Q: Which surface of the target does this binder cover?

A: The target is Cytochrome C from Alphaproteobacteria, possibly one domain of it; cytochromes c are haem proteins that carry electrons. The binder, an 87-residue minibinder, lies across a mostly helical face edged by loops, where greasy and aromatic side chains sit among charged ones.

Target sequence: MLGLAGLLSSVATAPAMANEAAMATGIIELRPDDADHVKLGQKIYLEQCASCHGVNLEGQAGWRDMMVDGMRLAPPHDKSGHTWHHPDELLYQLTKYGFAAMIGSDYKVSMPVYDGIITDQEIIAALSYIKSTWPADVRQIHDRINADYRLNKAMENHKSGS

Starting binder: MKFKKKFKEKYDGKIVYLEMSYEEFEEFLEENDLTLRQLENMAPIVIDEEEGKVYVGFSNYDEDGNPKPITLEDIDLEKELGLFAQI

Predicted structure:
């Protein structure tokens, strides 16, 4: 028993299959190591995000301390910002549904609500491109944040029985 | 806040967590006029059921990437949560 070599071969394809299954079950997972997905993501980022977040992900000057017309400025999407503090699911939901829907209408930003402007795959690709630019230590921290979030959600669903 | 606050470093000190009992966490939500769902969308929440603790993450490092000490007496909670939530 027998095909131990076959087991190693199937492991090589598991991440791609897991991402497809996760999306089918409503689990959002960024794919910063999928070159074609990241290439799409860079294109979407340049078209939809870079005018505010910067071609080099540097954000707008003064983003920590200033508002313009009562609106928060675009933060960096690199290691110096706060993007990597959030699990994949919340990055997706904030981008798709916007800050007013997710946090409250008093949270003033000029970032568009992307629902209906670009597809779910394009949102995830843009976020995957952003994550692909992060240093390895920041990415590893973000992966652990995702793991903690998914555990919390698993425990919440178990307790609520919804 | 009437209880003594503790902060716990996690993720190599890049995020610091306010440690609360369950009772302290309910007070935290009420005092800041937040629902749990609103807070979850702003900051990570970690529940340690073995210790009966709730941890709420705050963005807490300077422009050079060094963690800064935080106490609730020194923190502008609205500002820090707003910055932490920002993407």
């Amino acid at each position: 028993m027998l095909g131990l070599a076959g087991l190693l071969s199937s492991v090589a394809t598991a991440p791609a299959m897991a991402n497809e299954a996760a999306m089918a079950t409503g689990i959002i997972e960024l794919r910063p190591d999928d070159a074609d997905h990241v290439k799409l993501g860079q294109k979407i980022y340049l078209e939809q995000c870079a005018s505010c977040h910067g071609v080099n992900l540097e954000g707008q000057a003064g983003w920590r301390d200033m508002m313009v017309d009562g609106m928060r400025l675009a933060p960096p999407h690199d290691k110096s910002g706060h993007t990597w503090h959030h699990p994949d699911e919340l990055l997706y939901q904030l981008t798709k549904y916007g800050f007013a829907a997710m946090i409250g209408s008093d949270y003033k930003v000029s970032m568009p609500v992307y629902d209906g402007i670009i597809t779910d795959q394009e949102i995830i690709a843009a976020l995957s491109y952003i994550k692909s630019t992060w240093p390895a230590d920041v990415r590893q921290i973000h992966d652990r944040i995702n793991a903690d979030y998914r555990l919390n959600k698993a425990m919440e669903n178990h307790k609520s029985g919804s | 806040m009437k209880f003594k606050k503790k902060f716990k470093e996690k993720y190599d000190g890049k995020i610091v967590y306010l440690e609360m009992s369950y009772e302290e966490f309910e007070e935290f939500l009420e005092e800041n006029d937040l629902t749990l769902r609103q807070l979850e969308n702003m900051a990570p929440i970690v529940i340690d059921e073995e210790e009966g603790k709730v941890y709420v993450g705050f963005s807490n490092y300077d422009e050079d990437g060094n963690p800064k000490p935080i106490t609730l007496e020194d923190i502008d909670l609205e500002k820090e949560l707003g910055l932490f939530a920002q993407i």

Q: How does the starting binder hold on?

A: The binder's last residue, Ile87, sits among the target's Thr83, His86, Leu91, Leu94 and Phe99. Nearby, binder Gln86 meets target Trp63, Arg72, Leu73 and Pro75. Binder helix 2 faces target Met102, Ile103 and Lys153, while binder Tyr11 meets target Ile141, Arg144, Ile145 and Asp148.

Q: How should the verdicts be read?

A: Structures and outcomes alike are computed: each verdict condenses how a structure prediction model sees the interface, and nothing was measured in a lab. Each variant is compared with the incumbent, the best design so far.

### Variant 1: D12L + Y61F

Q: In the binder's loops, Asp12 only grazes target Arg144, while Tyr61 packs against target Trp84. Does D12L + Y61F raise, lower or preserve predicted binding?

A: It roughly preserves it, so the incumbent stays. Leu12 grazes target Ile141, and Phe61 has no steady target contact. Binder Glu80 gains a salt bridge with target Arg64, which may offset the lost packing.

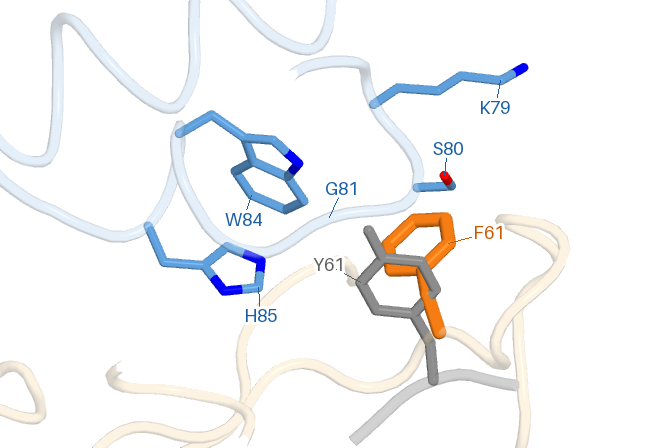
Close-up of Y61F near target Lys79, Ser80, Gly81, Trp84 and His85, with the old side chain gray, the new one orange and the target's residues blue. In every panel, a dashed line is a polar contact in that particular model; some don't hold up in repeat predictions, and the text doesn't count them.

### Variant 2: I87N

Q: Binder Ile87 packs against target Thr83, His86, Leu91, Leu94 and Phe99. For predicted binding, is I87N an upgrade or a downgrade?

A: A large downgrade, by prediction; the incumbent stays. The model settles on no reliable pose for Asn87. A polar amide is probably a poor substitute for a greasy side chain among leucines and a phenylalanine.

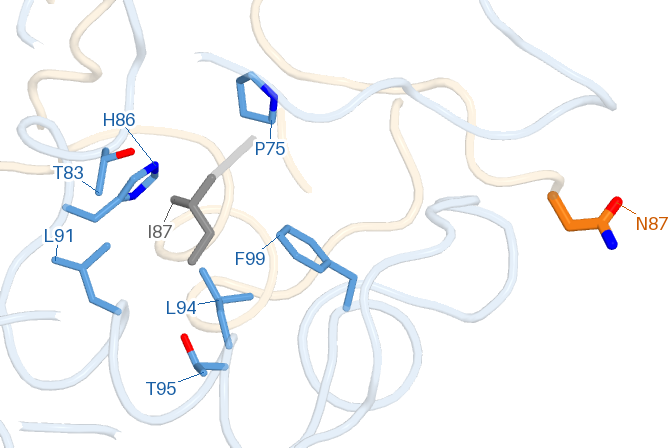
Close-up of I87N, laid onto the earlier design's pose, with target Pro75, Thr83, His86, Leu91, Leu94, Thr95 and Phe99.

### Variant 3: E40A

Q: Glu40, on binder helix 2, forms a salt bridge with target Lys153, though target Glu156 brings a like charge close. Is E40A worth pursuing for binding?

A: No, it is predicted to bind far worse, and the incumbent stays. No dependable pose emerges for Ala40. Alanine has no charge to pair with Lys153, which is the likely problem.

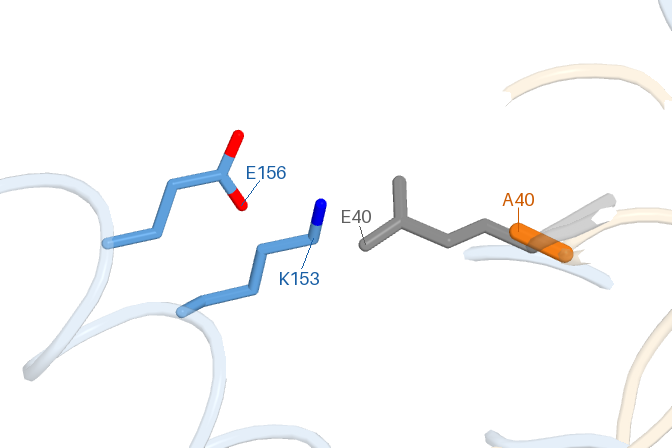
Close-up of E40A, laid onto the earlier design's pose, with target Lys153 and Glu156.

### Variant 4: N41H

Q: Next along binder helix 2, the side chain of Asn41 hydrogen-bonds to the backbone of target Met102 and packs against that residue. Is predicted binding diminished by N41H?

A: No; it is plainly enhanced, and N41H becomes part of the incumbent. His41 packs against target Leu90, Gln93, Leu94, Met102 and Ile103, hydrogen-bonds to Gln93, and makes a backbone hydrogen bond to His86. The wider contact with nonpolar residues probably helps.

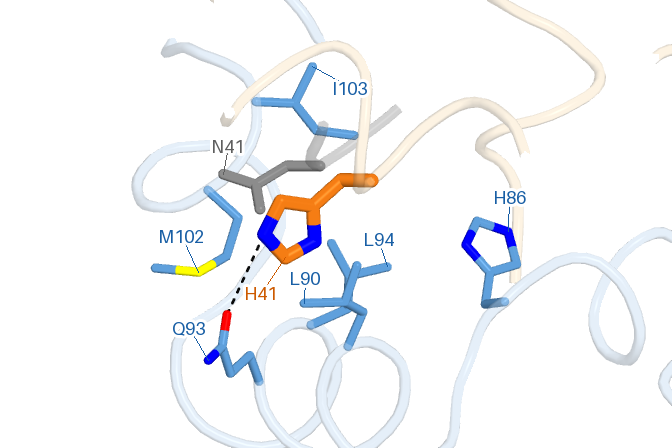
Close-up of N41H with target His86, Leu90, Gln93, Leu94, Met102 and Ile103.

### Variant 5: P44I

Q: Binder Pro44, in a loop, packs against target Ile145. Is P44I tolerated without loss of predicted affinity?

A: No, much of the predicted affinity is lost, and the incumbent stays. Ile44 still packs against Ile145 and adds target His85, yet binder Gln86 loses its backbone hydrogen bond to target Tyr107. The contacts don't fully explain so large a drop; losing proline's stiffness may contribute.

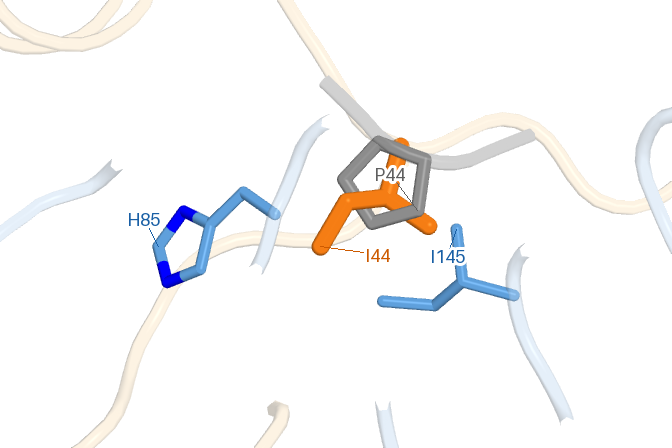
Close-up of P44I with target His85 and Ile145.

### Variant 6: E40Y

Q: Binder Glu40 still pairs with target Lys153, close to target Glu156. Does E40Y raise, lower or preserve predicted binding?

A: It lowers it severely, so the incumbent stays. Tyr40 gets no trustworthy pose. Tyrosine is larger than alanine but equally unable to supply the negative charge, so bulk does not seem to be what is missing here.

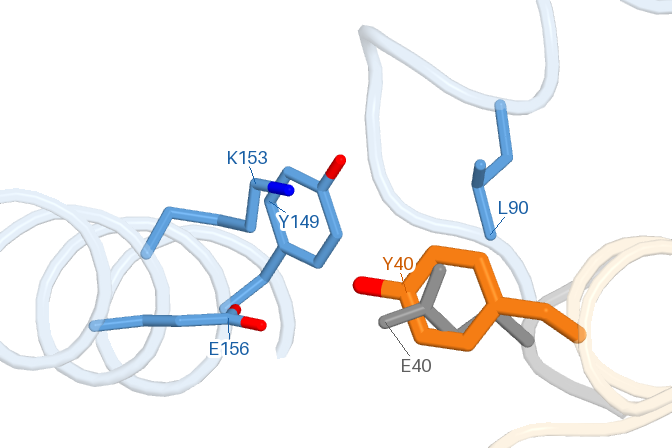
Close-up of E40Y with target Leu90, Tyr149, Lys153 and Glu156.

### Variant 7: Q38S + E40Q

Q: On binder helix 2, the side chain of Gln38 hydrogen-bonds to the backbone of target Ile103 and packs there, while Glu40 holds target Lys153. For predicted binding, is Q38S + E40Q an upgrade or a downgrade?

A: A steep downgrade, as modelled; the incumbent stays. Ser38 merely brushes target Met102, and Gln40 merely brushes target Leu90. Neutral Gln40 cannot form the salt bridge, a likely factor, but the two edits' effects cannot be separated.

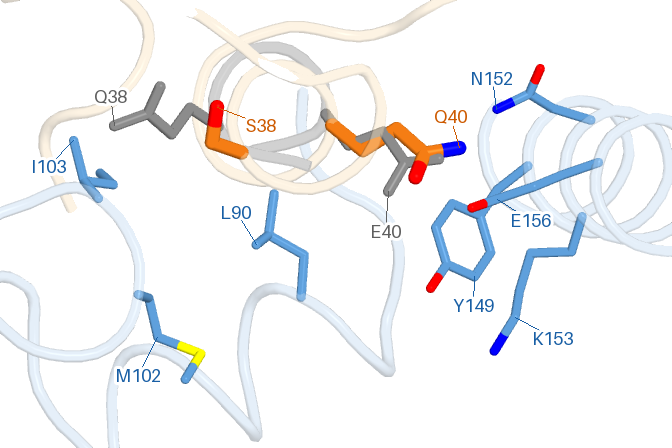
Close-up of E40Q and Q38S with target Leu90, Met102, Ile103, Tyr149, Asn152, Lys153 and Glu156.

### Variant 8: F7P + Y61T

Q: Binder Phe7 has no steady target contact, while binder Tyr61 packs against target Trp84. Is F7P + Y61T worth pursuing for binding?

A: Yes, it is predicted to bind better, and both edits join the incumbent. Neither Pro7 nor Thr61 touches the target steadily. Binder Ala85 gains a backbone hydrogen bond to target His86, but binder Met42 no longer packs against target Ile103. These contacts don't explain the gain, nor show which edit matters.

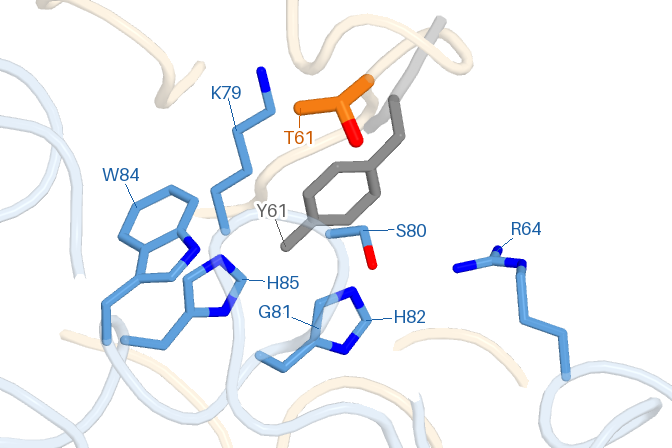
Close-up of Y61T with target Arg64, Lys79, Ser80, Gly81, His82, Trp84 and His85.

### Variant 9: H41F

Q: Binder His41 packs against target Leu90, Gln93, Leu94, Met102 and Ile103, and hydrogen-bonds to Gln93. Is predicted binding diminished by H41F?

A: No, it is essentially undiminished, but with no gain the incumbent stays. Phe41 keeps all that packing and the backbone hydrogen bond to target His86. Binder Arg37 picks up a hydrogen bond to Gln93. The shared packing probably matters more than the histidine's own bond.

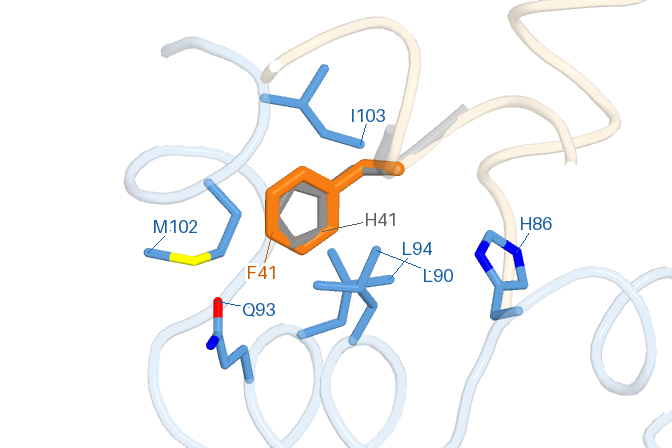
Close-up of H41F with target His86, Leu90, Gln93, Leu94, Met102 and Ile103.

### Variant 10: E49R + L83K

Q: Binder Glu49 packs against target Met155 and forms a salt bridge with target Lys159. Binder Leu83 packs against target Trp63 and Arg64, with a backbone hydrogen bond to target His82. Is E49R + L83K tolerated without loss of predicted affinity?

A: No, the predicted loss is large, and the incumbent stays. Arg49 still packs against Met155 but now crowds Lys159 with a like charge; Lys83 keeps only the backbone bond. Charge repulsion is a plausible cause, though the edits came together and neither can be blamed alone.

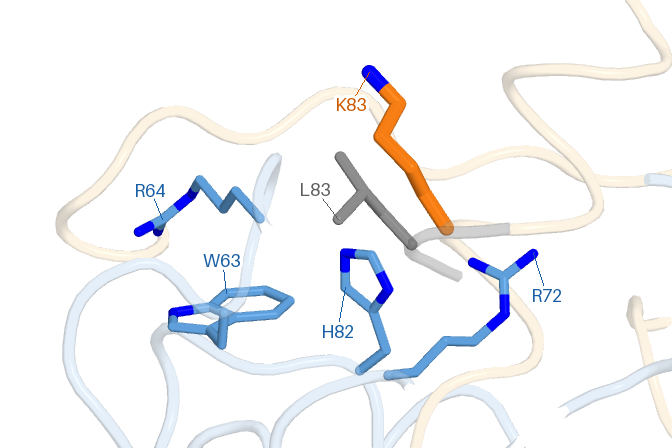
Close-up of L83K with target Trp63, Arg64, Arg72 and His82.

### Variant 11: Q38W

Q: The side chain of binder Gln38 hydrogen-bonds to the backbone of target Ile103. Does Q38W raise, lower or preserve predicted binding?

A: It lowers it sharply, and the incumbent stays. Trp38 packs against Ile103 but without the hydrogen bond, and binder Ala85 loses its backbone bond to target His86. Tryptophan's bulk probably fits poorly where glutamine sat.

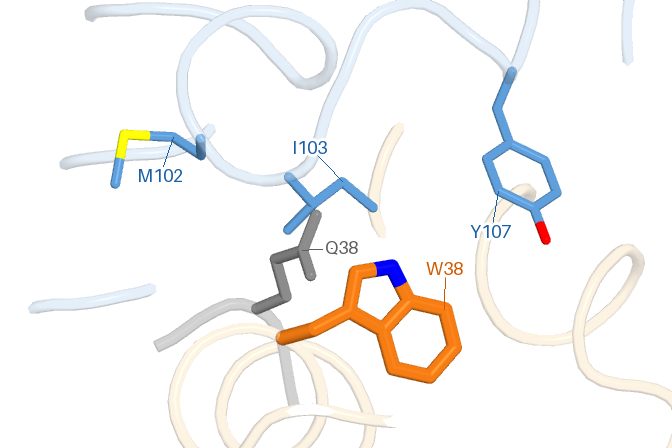
Close-up of Q38W with target Met102, Ile103 and Tyr107.

### Variant 12: F25L

Q: Phe25, on binder helix 1, has no steady target contact. For predicted binding, is F25L an upgrade or a downgrade?

A: Neither; it is modelled as a sideways move, and the incumbent stays. Leu25 also leaves the target alone, though binder Met42 packs against target Ile103 again. Swapping one greasy residue for another away from the interface would be expected to change little.

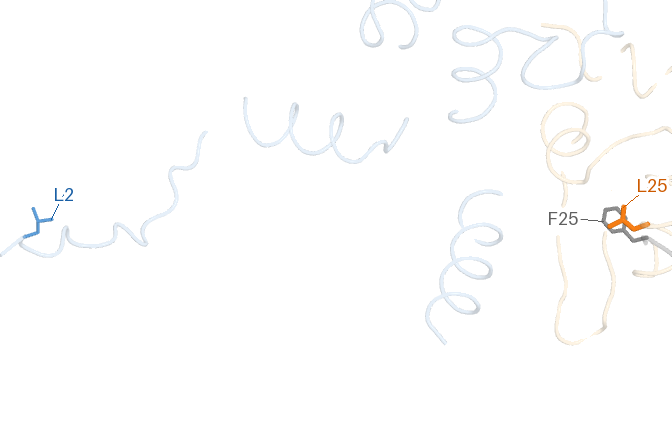
Close-up of F25L with target Leu2.

### Variant 13: H41T + K79D

Q: Binder His41 holds its broad patch around target Leu94 and Met102, and binder Lys79 forms a salt bridge with target Asp65. Is H41T + K79D worth pursuing for binding?

A: Not for binding; the prediction is about unchanged, and the incumbent stays. Thr41 still packs against target Leu94, Met102 and Ile103 and keeps the backbone bond to His86, while Asp79 has no steady contact. That remaining packing may be enough, though the paired edits could mask each other.

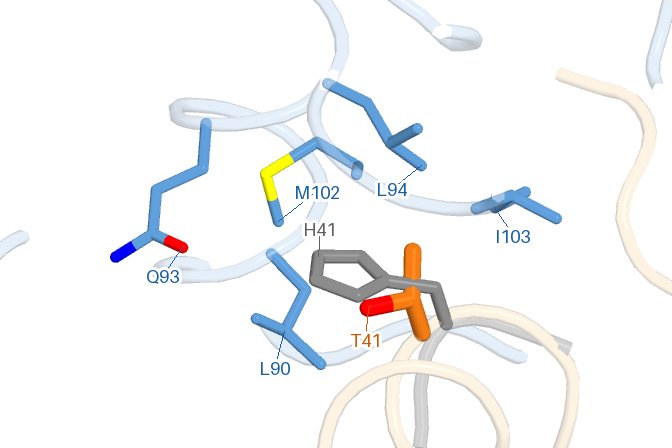
Close-up of H41T with target Leu90, Gln93, Leu94, Met102 and Ile103.

### Variant 14: F84Q

Q: Phe84, on binder helix 3, packs against target His82 and His85 and makes backbone hydrogen bonds to His82 and His86. Is predicted binding diminished by F84Q?

A: No; it is plainly enhanced, and F84Q joins the incumbent. Gln84 keeps the packing on His85 and the backbone bond to His86 but drops both contacts with His82. Binder Tyr11, Ile15 and Met42 gain packing elsewhere. A polar side chain may suit this histidine-rich patch, though the contacts don't settle it.

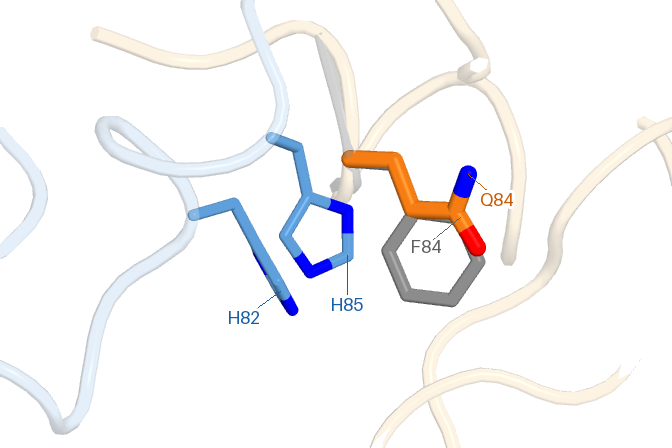
Close-up of F84Q with target His82 and His85.

### Variant 15: Y11D

Q: Binder Tyr11 packs against target Ile141, Arg144 and Ile145, and hydrogen-bonds to target Asp148. Is Y11D tolerated without loss of predicted affinity?

A: Yes, with predicted affinity about unchanged, so the incumbent stays. Asp11 only skims Ile141 and Arg144. Binder Ala85 regains its backbone bond to target His86, but the contacts don't clearly explain why so much lost packing costs so little.

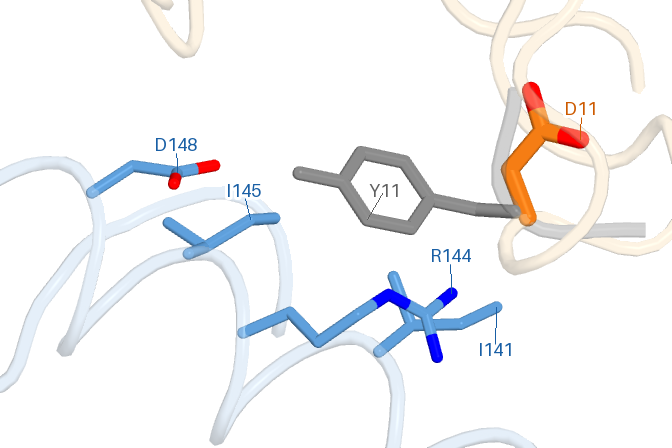
Close-up of Y11D with target Ile141, Arg144, Ile145 and Asp148.

### The design that stands

Q: Which design is best overall?

A: The incumbent after F84Q, carrying F7P + N41H + Y61T + F84Q. It is predicted to be far better than the starting binder, with a confidently modelled interface.

Final binder: MKFKKKPKEKYDGKIVYLEMSYEEFEEFLEENDLTLRQLEHMAPIVIDEEEGKVYVGFSNTDEDGNPKPITLEDIDLEKELGLQAQI

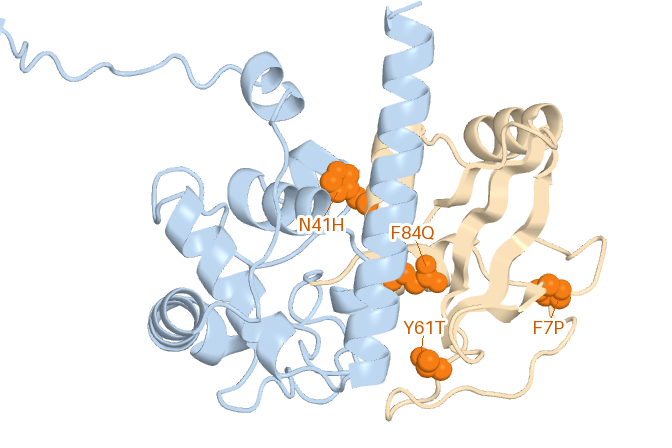
The whole final complex, target pale blue and binder pale orange, with the side chains that differ from the start as orange spheres.

### What this target wants

Q: Which binder positions carry the interface, and what does each need?

A: The predictions favor a negative charge at position 40, facing target Lys153: alanine and tyrosine each fail alone, and glutamine fails alongside Q38S. Position 38 favors glutamine, which reaches the backbone of target Ile103; tryptophan does badly there. Position 87 favors a greasy side chain such as isoleucine, and position 44 favors proline over isoleucine.

Q: Where is there room to vary?

A: Position 41 favors side chains that pack against target Leu94, Met102 and Ile103. Histidine improves on asparagine, phenylalanine matches it, and threonine seems to as well, though it was tried only with K79D. Glutamine beats phenylalanine at 84. Positions 11 and 25 tolerate the single edits tried, and tyrosine at 61 looks dispensable, though it was only ever changed alongside another residue.

Q: What is best avoided?

A: The predictions argue against removing the charge at 40, placing a polar amide at 87, or forcing tryptophan into 38. Positive charges at 49 and 83 together also look harmful, with the share of each unknown. Extra contacts alone are a poor guide: P44I gains packing and still falls far behind.